# Designing a minibinder for a Lasiodiplodia AA1-like domain

A tryptophan sits on a strand of the target, an AA1-like domain-containing protein from Lasiodiplodia, near loops that carry phenylalanines. Facing it is a helical minibinder of 86 residues. Every structure and change in binding described here is computed, not measured.

Target sequence: MHTTSFLTFFGLAVGTLAAPAPQIPADQASDNILPMEVYNLWWTTKNAIHFFVMDRNTNTTATCEAADVQAQQRYDCDTNARFFFNDDNSVLDIEWTWGKDITGSGTVETPLEIWTCVNATAQFEAGCLAGPLDVPFKIVS

Starting binder: MSEREEIMRESYRIVDEVARILESPEPKRRLLELIREHPRAKFIQENYKTLLEFASESERENGGDKADELDEQIAVLEAVLAEADA

Modelled complex:
């Protein structure tokens, strides 16, 4: 049996799991799931998108992006989360997975009133910024 | 003209005015006046500040020389928004 420092990052007992997904407390019912926060939602005129999803239940943030967003197409974020927009880009759907067993989802409307749009400048490419948005969430599995 | 087109046109106009005021004399007073005159002006200034923060971070990461100028405009917007919330 190797002697492994149980807390060393290189020899963690959980092995090579790509960072274990954050877990929600076992006693948290779907009605107790805190809304997630979508912030810095940036959508360019070249149809690239970038935003963060903050899971208030575990204090974990995912970075979500796509270079040419297609309606109804799902995209993986850097961790935990996936997203897609509906047919007319007026609803954002977020899916979040805690560990391997628990998945939640939520939707939020993205109406025109939430966007601040800029023309291209030396500092910005042309695009629109929105957020923060609260996304009510429920466990789905 | 649809309601969607009116909202977008108005949004662009207010963004342009905020940018102009930030480069003019007495920007804090004039930005506060704009918030009092237009119901979406505070919200637009919040988002414009976030865009300036992105630009400032990008300037610093890429070795650009405009980050301090952007940080000055960010500070004006922070002061305006703090006073508008009081």
């Amino acid at each position: 049996m190797h002697t492994t420092s149980f807390l060393t990052f290189f020899g963690l007992a959980v092995g090579t799991l790509a960072a274990p997904a954050p877990q929600i407390p076992a006693d948290q019912a779907s009605d107790n799931i805190l809304p997630m926060e979508v912030y810095n939602l940036w959508w360019t005129t070249k149809n690239a998108i970038h935003f963060f999803v903050m899971d208030r239940n575990t204090n974990t943030t995912a970075t979500c992006e796509a270079a040419d967003v297609q309606a109804q197409q799902r995209y993986d974020c850097d961790t935990n989360a996936r997203f897609f927009f509906n047919d007319d880009n007026s609803v954002l759907d977020i899916e979040w997975t805690w560990g391997k067993d628990i998945t939640g989802s939520g939707t939020v409307e993205t109406p025109l009133e939430i966007w601040t749009c800029v023309n291209a400048t030396a500092q910005f490419e042309a695009g629109c910024l929105a957020g923060p948005l609260d996304v009510p969430f429920k466990i789905v599995s | 003209m649809s309601e969607r087109e009116e909202i977008m046109r108005e949004s662009y106009r207010i963004v342009d005015e905020v940018a102009r005021i930030l480069e003019s004399p007495e920007p804090k007073r004039r930005l506060l006046e704009l918030i009092r005159e237009h119901p979406r002006a505070k919200f637009i200034q919040e988002n414009y500040k976030t865009l300036l923060e992105f630009a400032s971070e990008s300037e610093r990461e890429n070795g650009g020389d405009k980050a301090d100028e952007l940080d000055e405009q960010i500070a004006v917007l922070e002061a305006v928004l703090a006073e508008a919330d009081a």

The starting binder meets the target mainly through helices 1 and 3. Each variant adds one mutation to the current lead, the best design up to that point.

## The surface around target Trp42

Which binds more strongly, F54W or the starting design? The variant is predicted to be stronger and becomes the current lead. On binder helix 3, Phe54 touches only target Asn40, whereas tryptophan also reaches Phe6, Trp42 and Leu129, probably burying more nonpolar surface. On helix 1, binder Ser11 gains hydrogen bonds to the backbone of target Trp115 and Cys117.

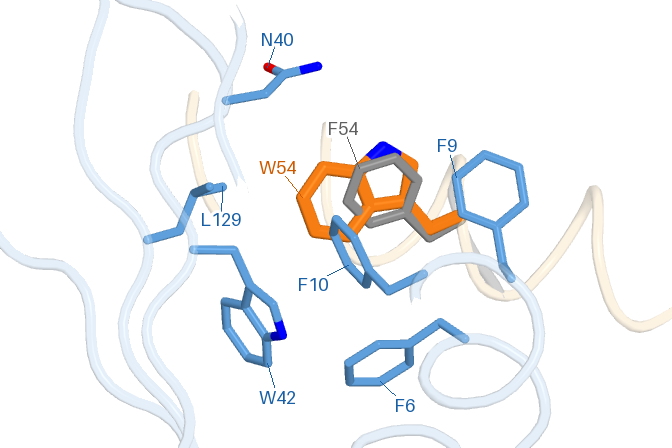
F54W near target Phe6, Asn40, Trp42 and Leu129, with the old binder laid onto the new pose, the old side chain gray, the new one orange and target residues blue. These views use one predicted model apiece and draw its polar contacts as dashes; the description keeps to bonds found in a majority of the models.

Does L51F compromise binding? No, it greatly strengthens predicted binding and joins Trp54 in the current lead. Binder Leu51, a turn away on helix 3, rests against target Trp42, Val118, Phe124 and Leu129. Phenylalanine keeps these neighbors and adds Thr121, suggesting that it fills the hydrophobic site better. Although some contacts elsewhere lapse, binder Trp54 now meets target Phe124, and binder Asp16 hydrogen-bonds to target Asn119.

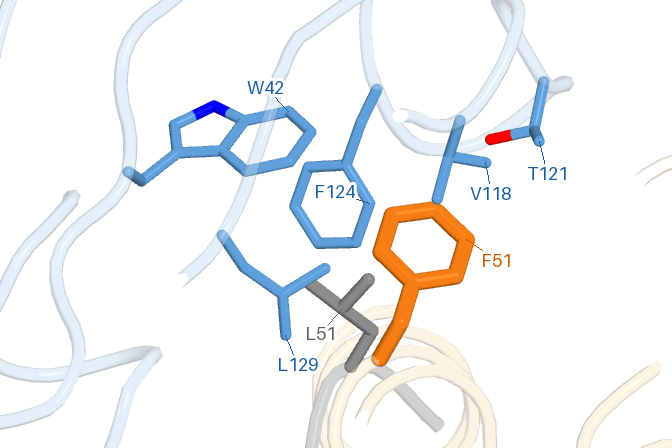
L51F among target Trp42, Val118, Thr121, Phe124 and Leu129.

What happens to binding in the W54Q variant? It is expected to fall sharply. Binder Trp54 lies against target Phe6, Asn40, Trp42, Phe124 and Leu129, but with glutamine the complex cannot be placed reliably. A polar amide is probably a poor partner for this largely greasy surface.

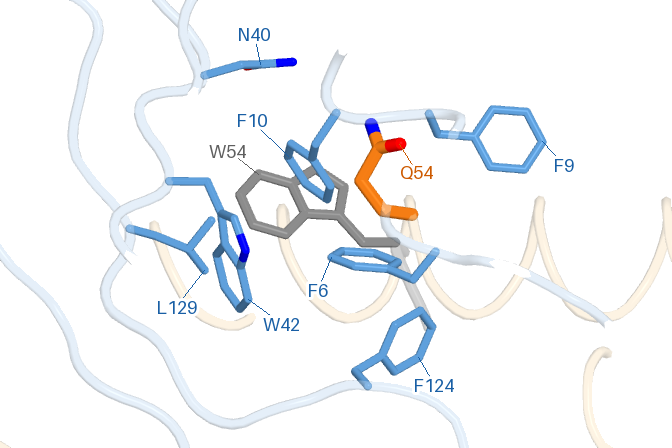
W54Q near target Phe6, Asn40, Trp42, Phe124 and Leu129.

## The rim of the interface

How does Y12D rank against the current lead? They look equivalent in the prediction, so Tyr12 stays. On binder helix 1, the tyrosine covers target Cys117, Val118 and Asn119, while aspartate only grazes Cys117. Binder Ser11 also loses its hydrogen bond to the backbone of that cysteine. Despite its contacts, the ring appears to contribute little.

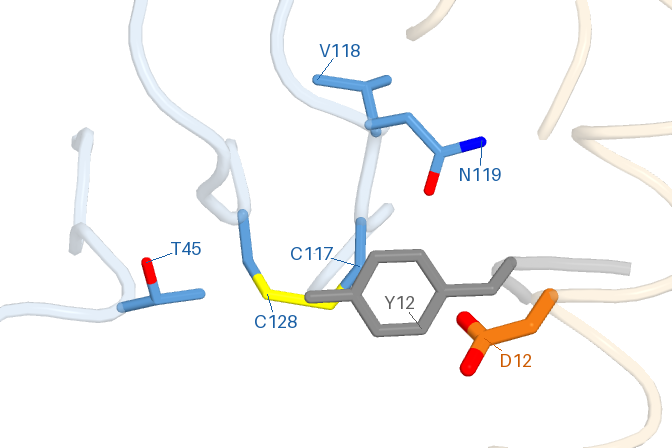
Y12D beside target Cys117, Val118 and Asn119.

Is binding harmed by R40N? Yes, predicted binding is severely weakened. Arg40, on binder helix 3, donates a hydrogen bond to the backbone of target Glu113, whereas asparagine makes no lasting contact. It may be too short, and it also gives up a positive charge near an acidic residue.

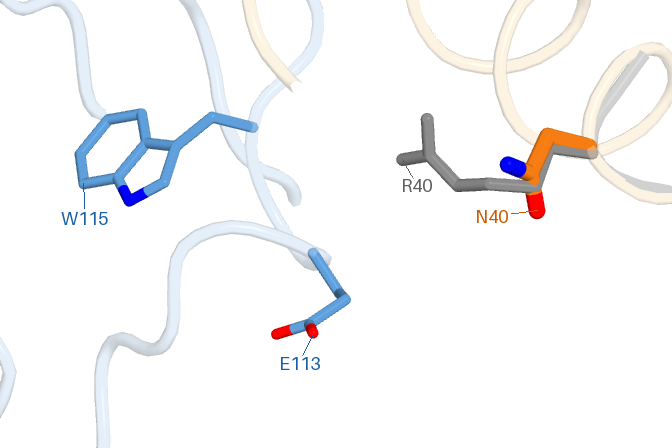
R40N near target Glu113 and Trp115.

What does E57R do to binding? It likely lowers it a great deal. In the current lead, Glu57 on binder helix 3 hydrogen-bonds to target Ser5 and touches Leu7. Arginine holds neither, and binder Trp54 and Ala55 lose target Phe6 and Gln123, respectively. The glutamate may help keep the target's N-terminal segment against the binder.

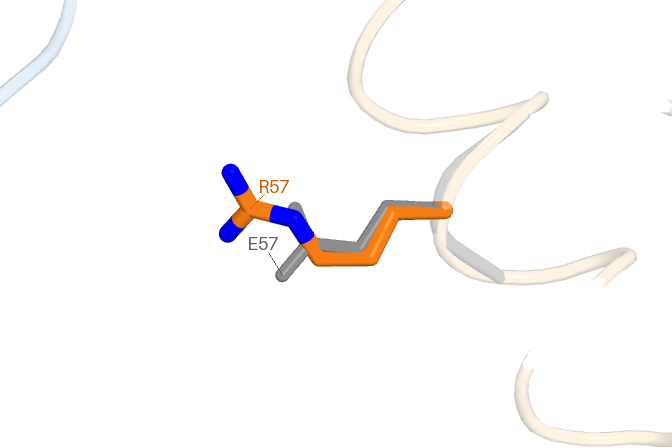
E57R, with the old binder laid onto the new pose and no target residue near enough to draw.

Which is stronger, D16F or the current lead? The current lead is predicted to bind far more strongly. Asp16 on binder helix 1 hydrogen-bonds to target Asn119, and the phenylalanine variant yields no trustworthy arrangement of the complex. The ring cannot replace that bond, and its bulk may also interfere.

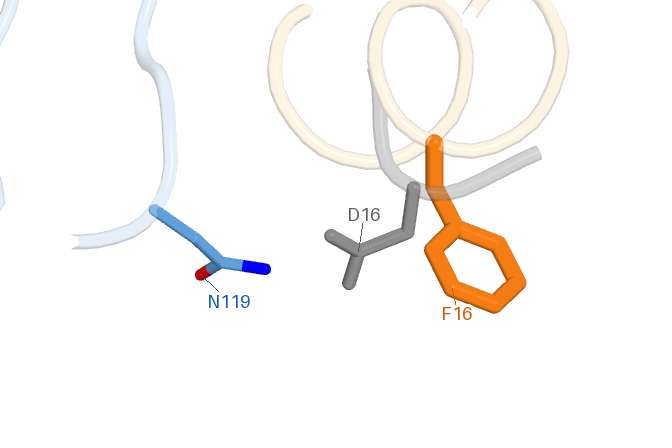
D16F near target Asn119.

## Along binder helix 3

Does W54F compromise binding? Yes, heavily, according to the prediction. The mutation restores the starting residue, now beside binder Phe51, and the docking becomes uncertain. The smaller ring probably cannot span the target surface from Phe6 to Phe124 as tryptophan does.

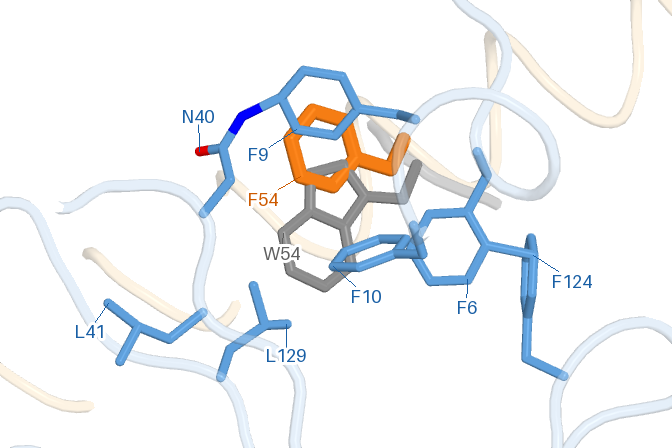
W54F near target Phe6, Asn40, Phe124 and Leu129.

What happens to binding with W54Y? It is expected to drop steeply. Tyrosine keeps an aromatic ring at binder position 54, yet no dependable binding geometry replaces tryptophan's fit against target Trp42 and its neighbors. Aromatic character alone seems insufficient, and a hydroxyl does not make up for the missing ring.

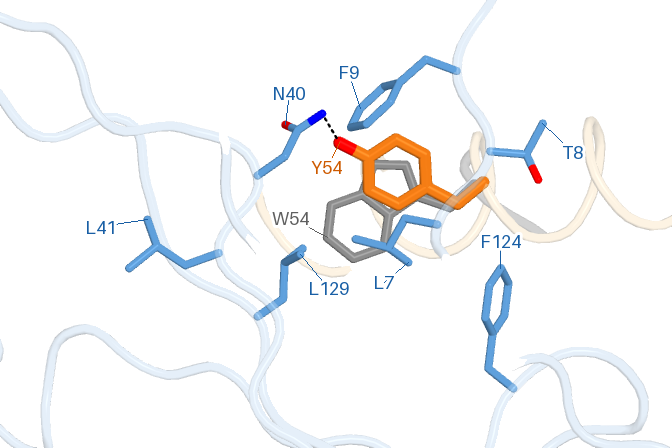
W54Y near target Phe9, Asn40, Phe124 and Leu129.

Where does W54M stand against the current lead? The two are predicted to bind about equally, and Trp54 is retained. Methionine loses target Phe6 but keeps Asn40, Trp42, Phe124 and Leu129. Binder Ser58 gains target Phe124, while binder Asn47 and Phe51 slip away from Leu129. A flexible, nonpolar chain may adapt to a space that suits neither the rigid rings of phenylalanine and tyrosine nor the amide of glutamine.

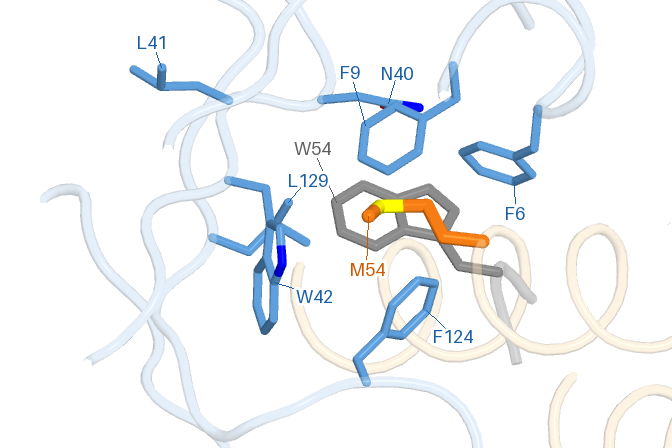
W54M among target Phe6, Asn40, Trp42, Phe124 and Leu129.

Does S58G weaken binding? Yes, the computed loss is large. Binder Ser58 leans on target Gln123, which glycine hardly reaches, and binder Ala55 loses the same partner. These small changes do not readily explain so large an effect. Glycine may also loosen helix 3 a turn beyond Trp54.

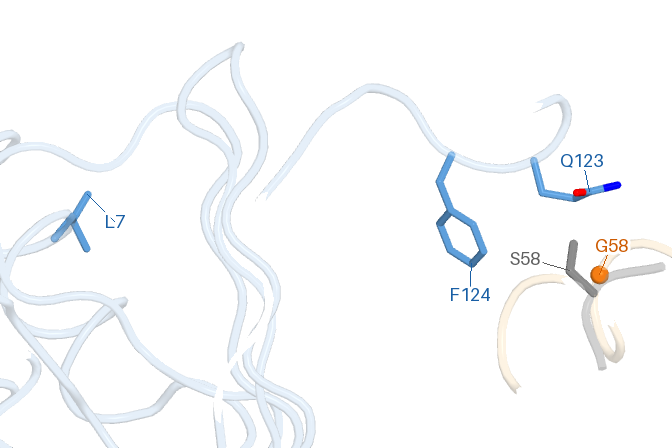
S58G near target Leu7, Gln123 and Phe124.

How does binding respond to R40Q? It likely goes down sharply. Glutamine is longer than asparagine, but it too fails to keep binder Arg40's hydrogen bond to the backbone of target Glu113. Binder Ala55 also parts from target Gln123. Together, the two amides suggest a need for arginine's reach, its charge or both.

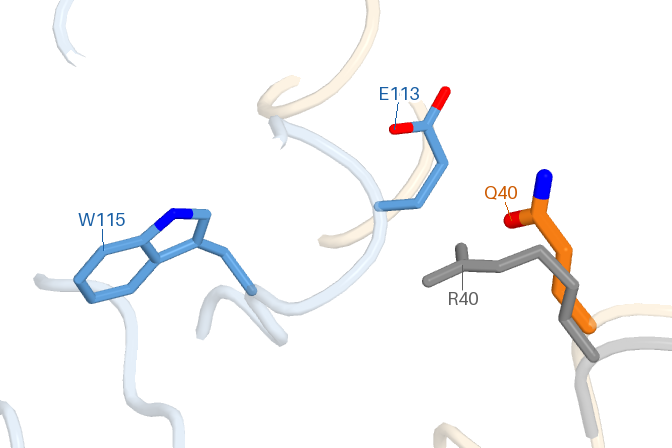
R40Q near target Glu113 and Trp115.

Which binds more strongly, F51E or the current lead? The prediction favors the current lead by a wide margin. Binder Phe51 nestles among target Trp42, Val118, Thr121, Phe124 and Leu129, and with glutamate the position of the binder is left in doubt. Burying a carboxylate there would probably mean stripping away its water with little in return.

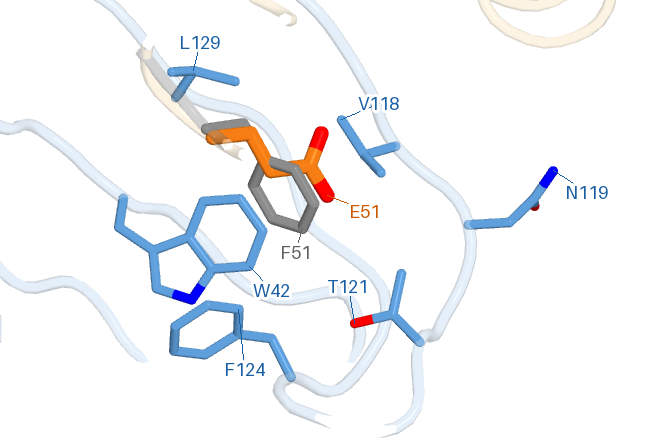
F51E laid onto the earlier design's pose, among target Trp42, Val118, Thr121, Phe124 and Leu129.

Does S58L compromise binding? No, predicted binding is intact, though no better, so Ser58 stays. Leucine trades target Gln123 for Phe124. Binder Trp54 exchanges target Phe6 for His50, and binder Asn47 gains a hydrogen bond to the backbone of target Ile114 while it and Phe51 lose Leu129. Touching Gln123 from position 58 thus seems optional, which fits the idea that glycine's problem is flexibility.

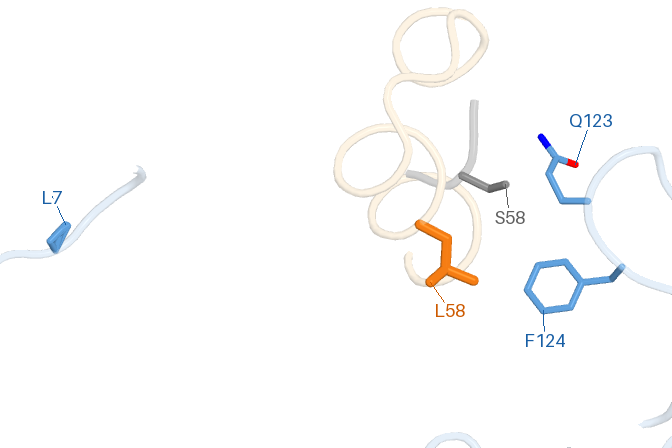
S58L near target Leu7, Gln123 and Phe124.

What happens to binding in the N47E variant? A large decrease is predicted. Binder Asn47 hydrogen-bonds to target Thr116 and lies against both it and Leu129. Glutamate still touches Thr116 but loses the bond and the leucine. A longer, charged side chain with no donor group appears ill suited to this spot.

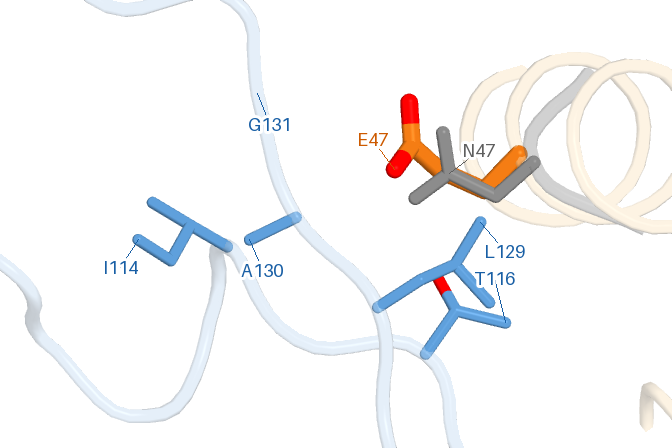
N47E near target Ile114, Thr116 and Leu129.

## Along binder helix 1

How does D16H compare with the current lead? The current lead is predicted to bind more strongly. Histidine keeps no regular contact with the target, so the hydrogen bond from binder Asp16 to target Asn119 disappears. It costs less than phenylalanine, perhaps because it is polar, but neither ring replaces the short carboxylate.

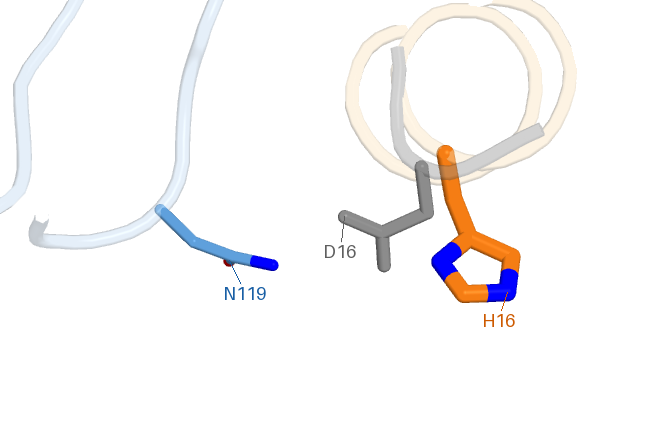
D16H near target Asn119.

Is binding compromised by V18A? No, it is predicted to strengthen, and the variant becomes the current lead. Neither valine nor alanine at binder position 18 makes sustained contact with the target, so the contacts do not explain the gain. Alanine favors helices more than valine does and might steady helix 1.

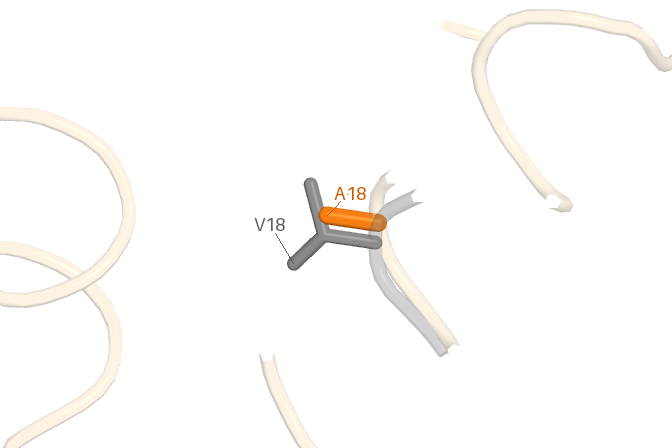
V18A, with no target residue close enough to be shown.

## What the target wants

The best design overall carries F54W, L51F and V18A. It is predicted to bind far more strongly than the starting design, with a confidently modelled interface.

Final binder: MSEREEIMRESYRIVDEAARILESPEPKRRLLELIREHPRAKFIQENYKTFLEWASESERENGGDKADELDEQIAVLEAVLAEADA

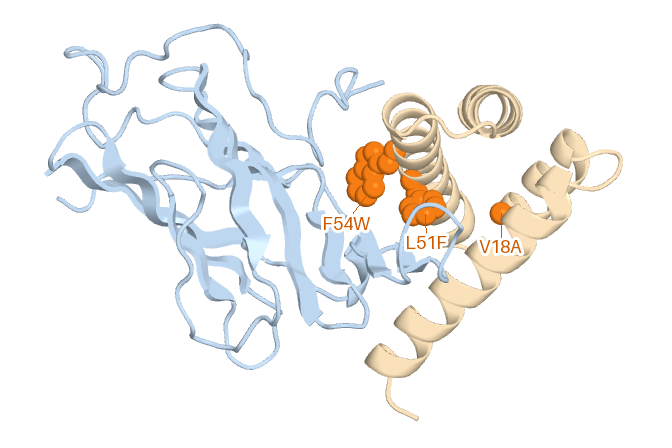
The whole final complex, with the target pale blue, the binder pale orange and the side chains that differ from the start as orange spheres.

The predictions favor a hydrophobic center on binder helix 3, facing target Trp42, Phe124 and Leu129. Position 51 does best with phenylalanine, less well with leucine and poorly with glutamate. Position 54 prefers tryptophan or methionine over phenylalanine, tyrosine or glutamine.

Around that center, they favor specific polar partners: binder Arg40 for the backbone of target Glu113, binder Asn47 for target Thr116, binder Asp16 for target Asn119, and binder Glu57 near the target's N-terminal segment. Substitutions to avoid there are neutral amides at 40, glutamate at 47, rings at 16 and arginine at 57.

There is more freedom at binder position 12, which accepts tyrosine or aspartate, and at 58, which accepts serine or leucine but not glycine. Away from the contact surface, the predictions favor alanine over valine at position 18.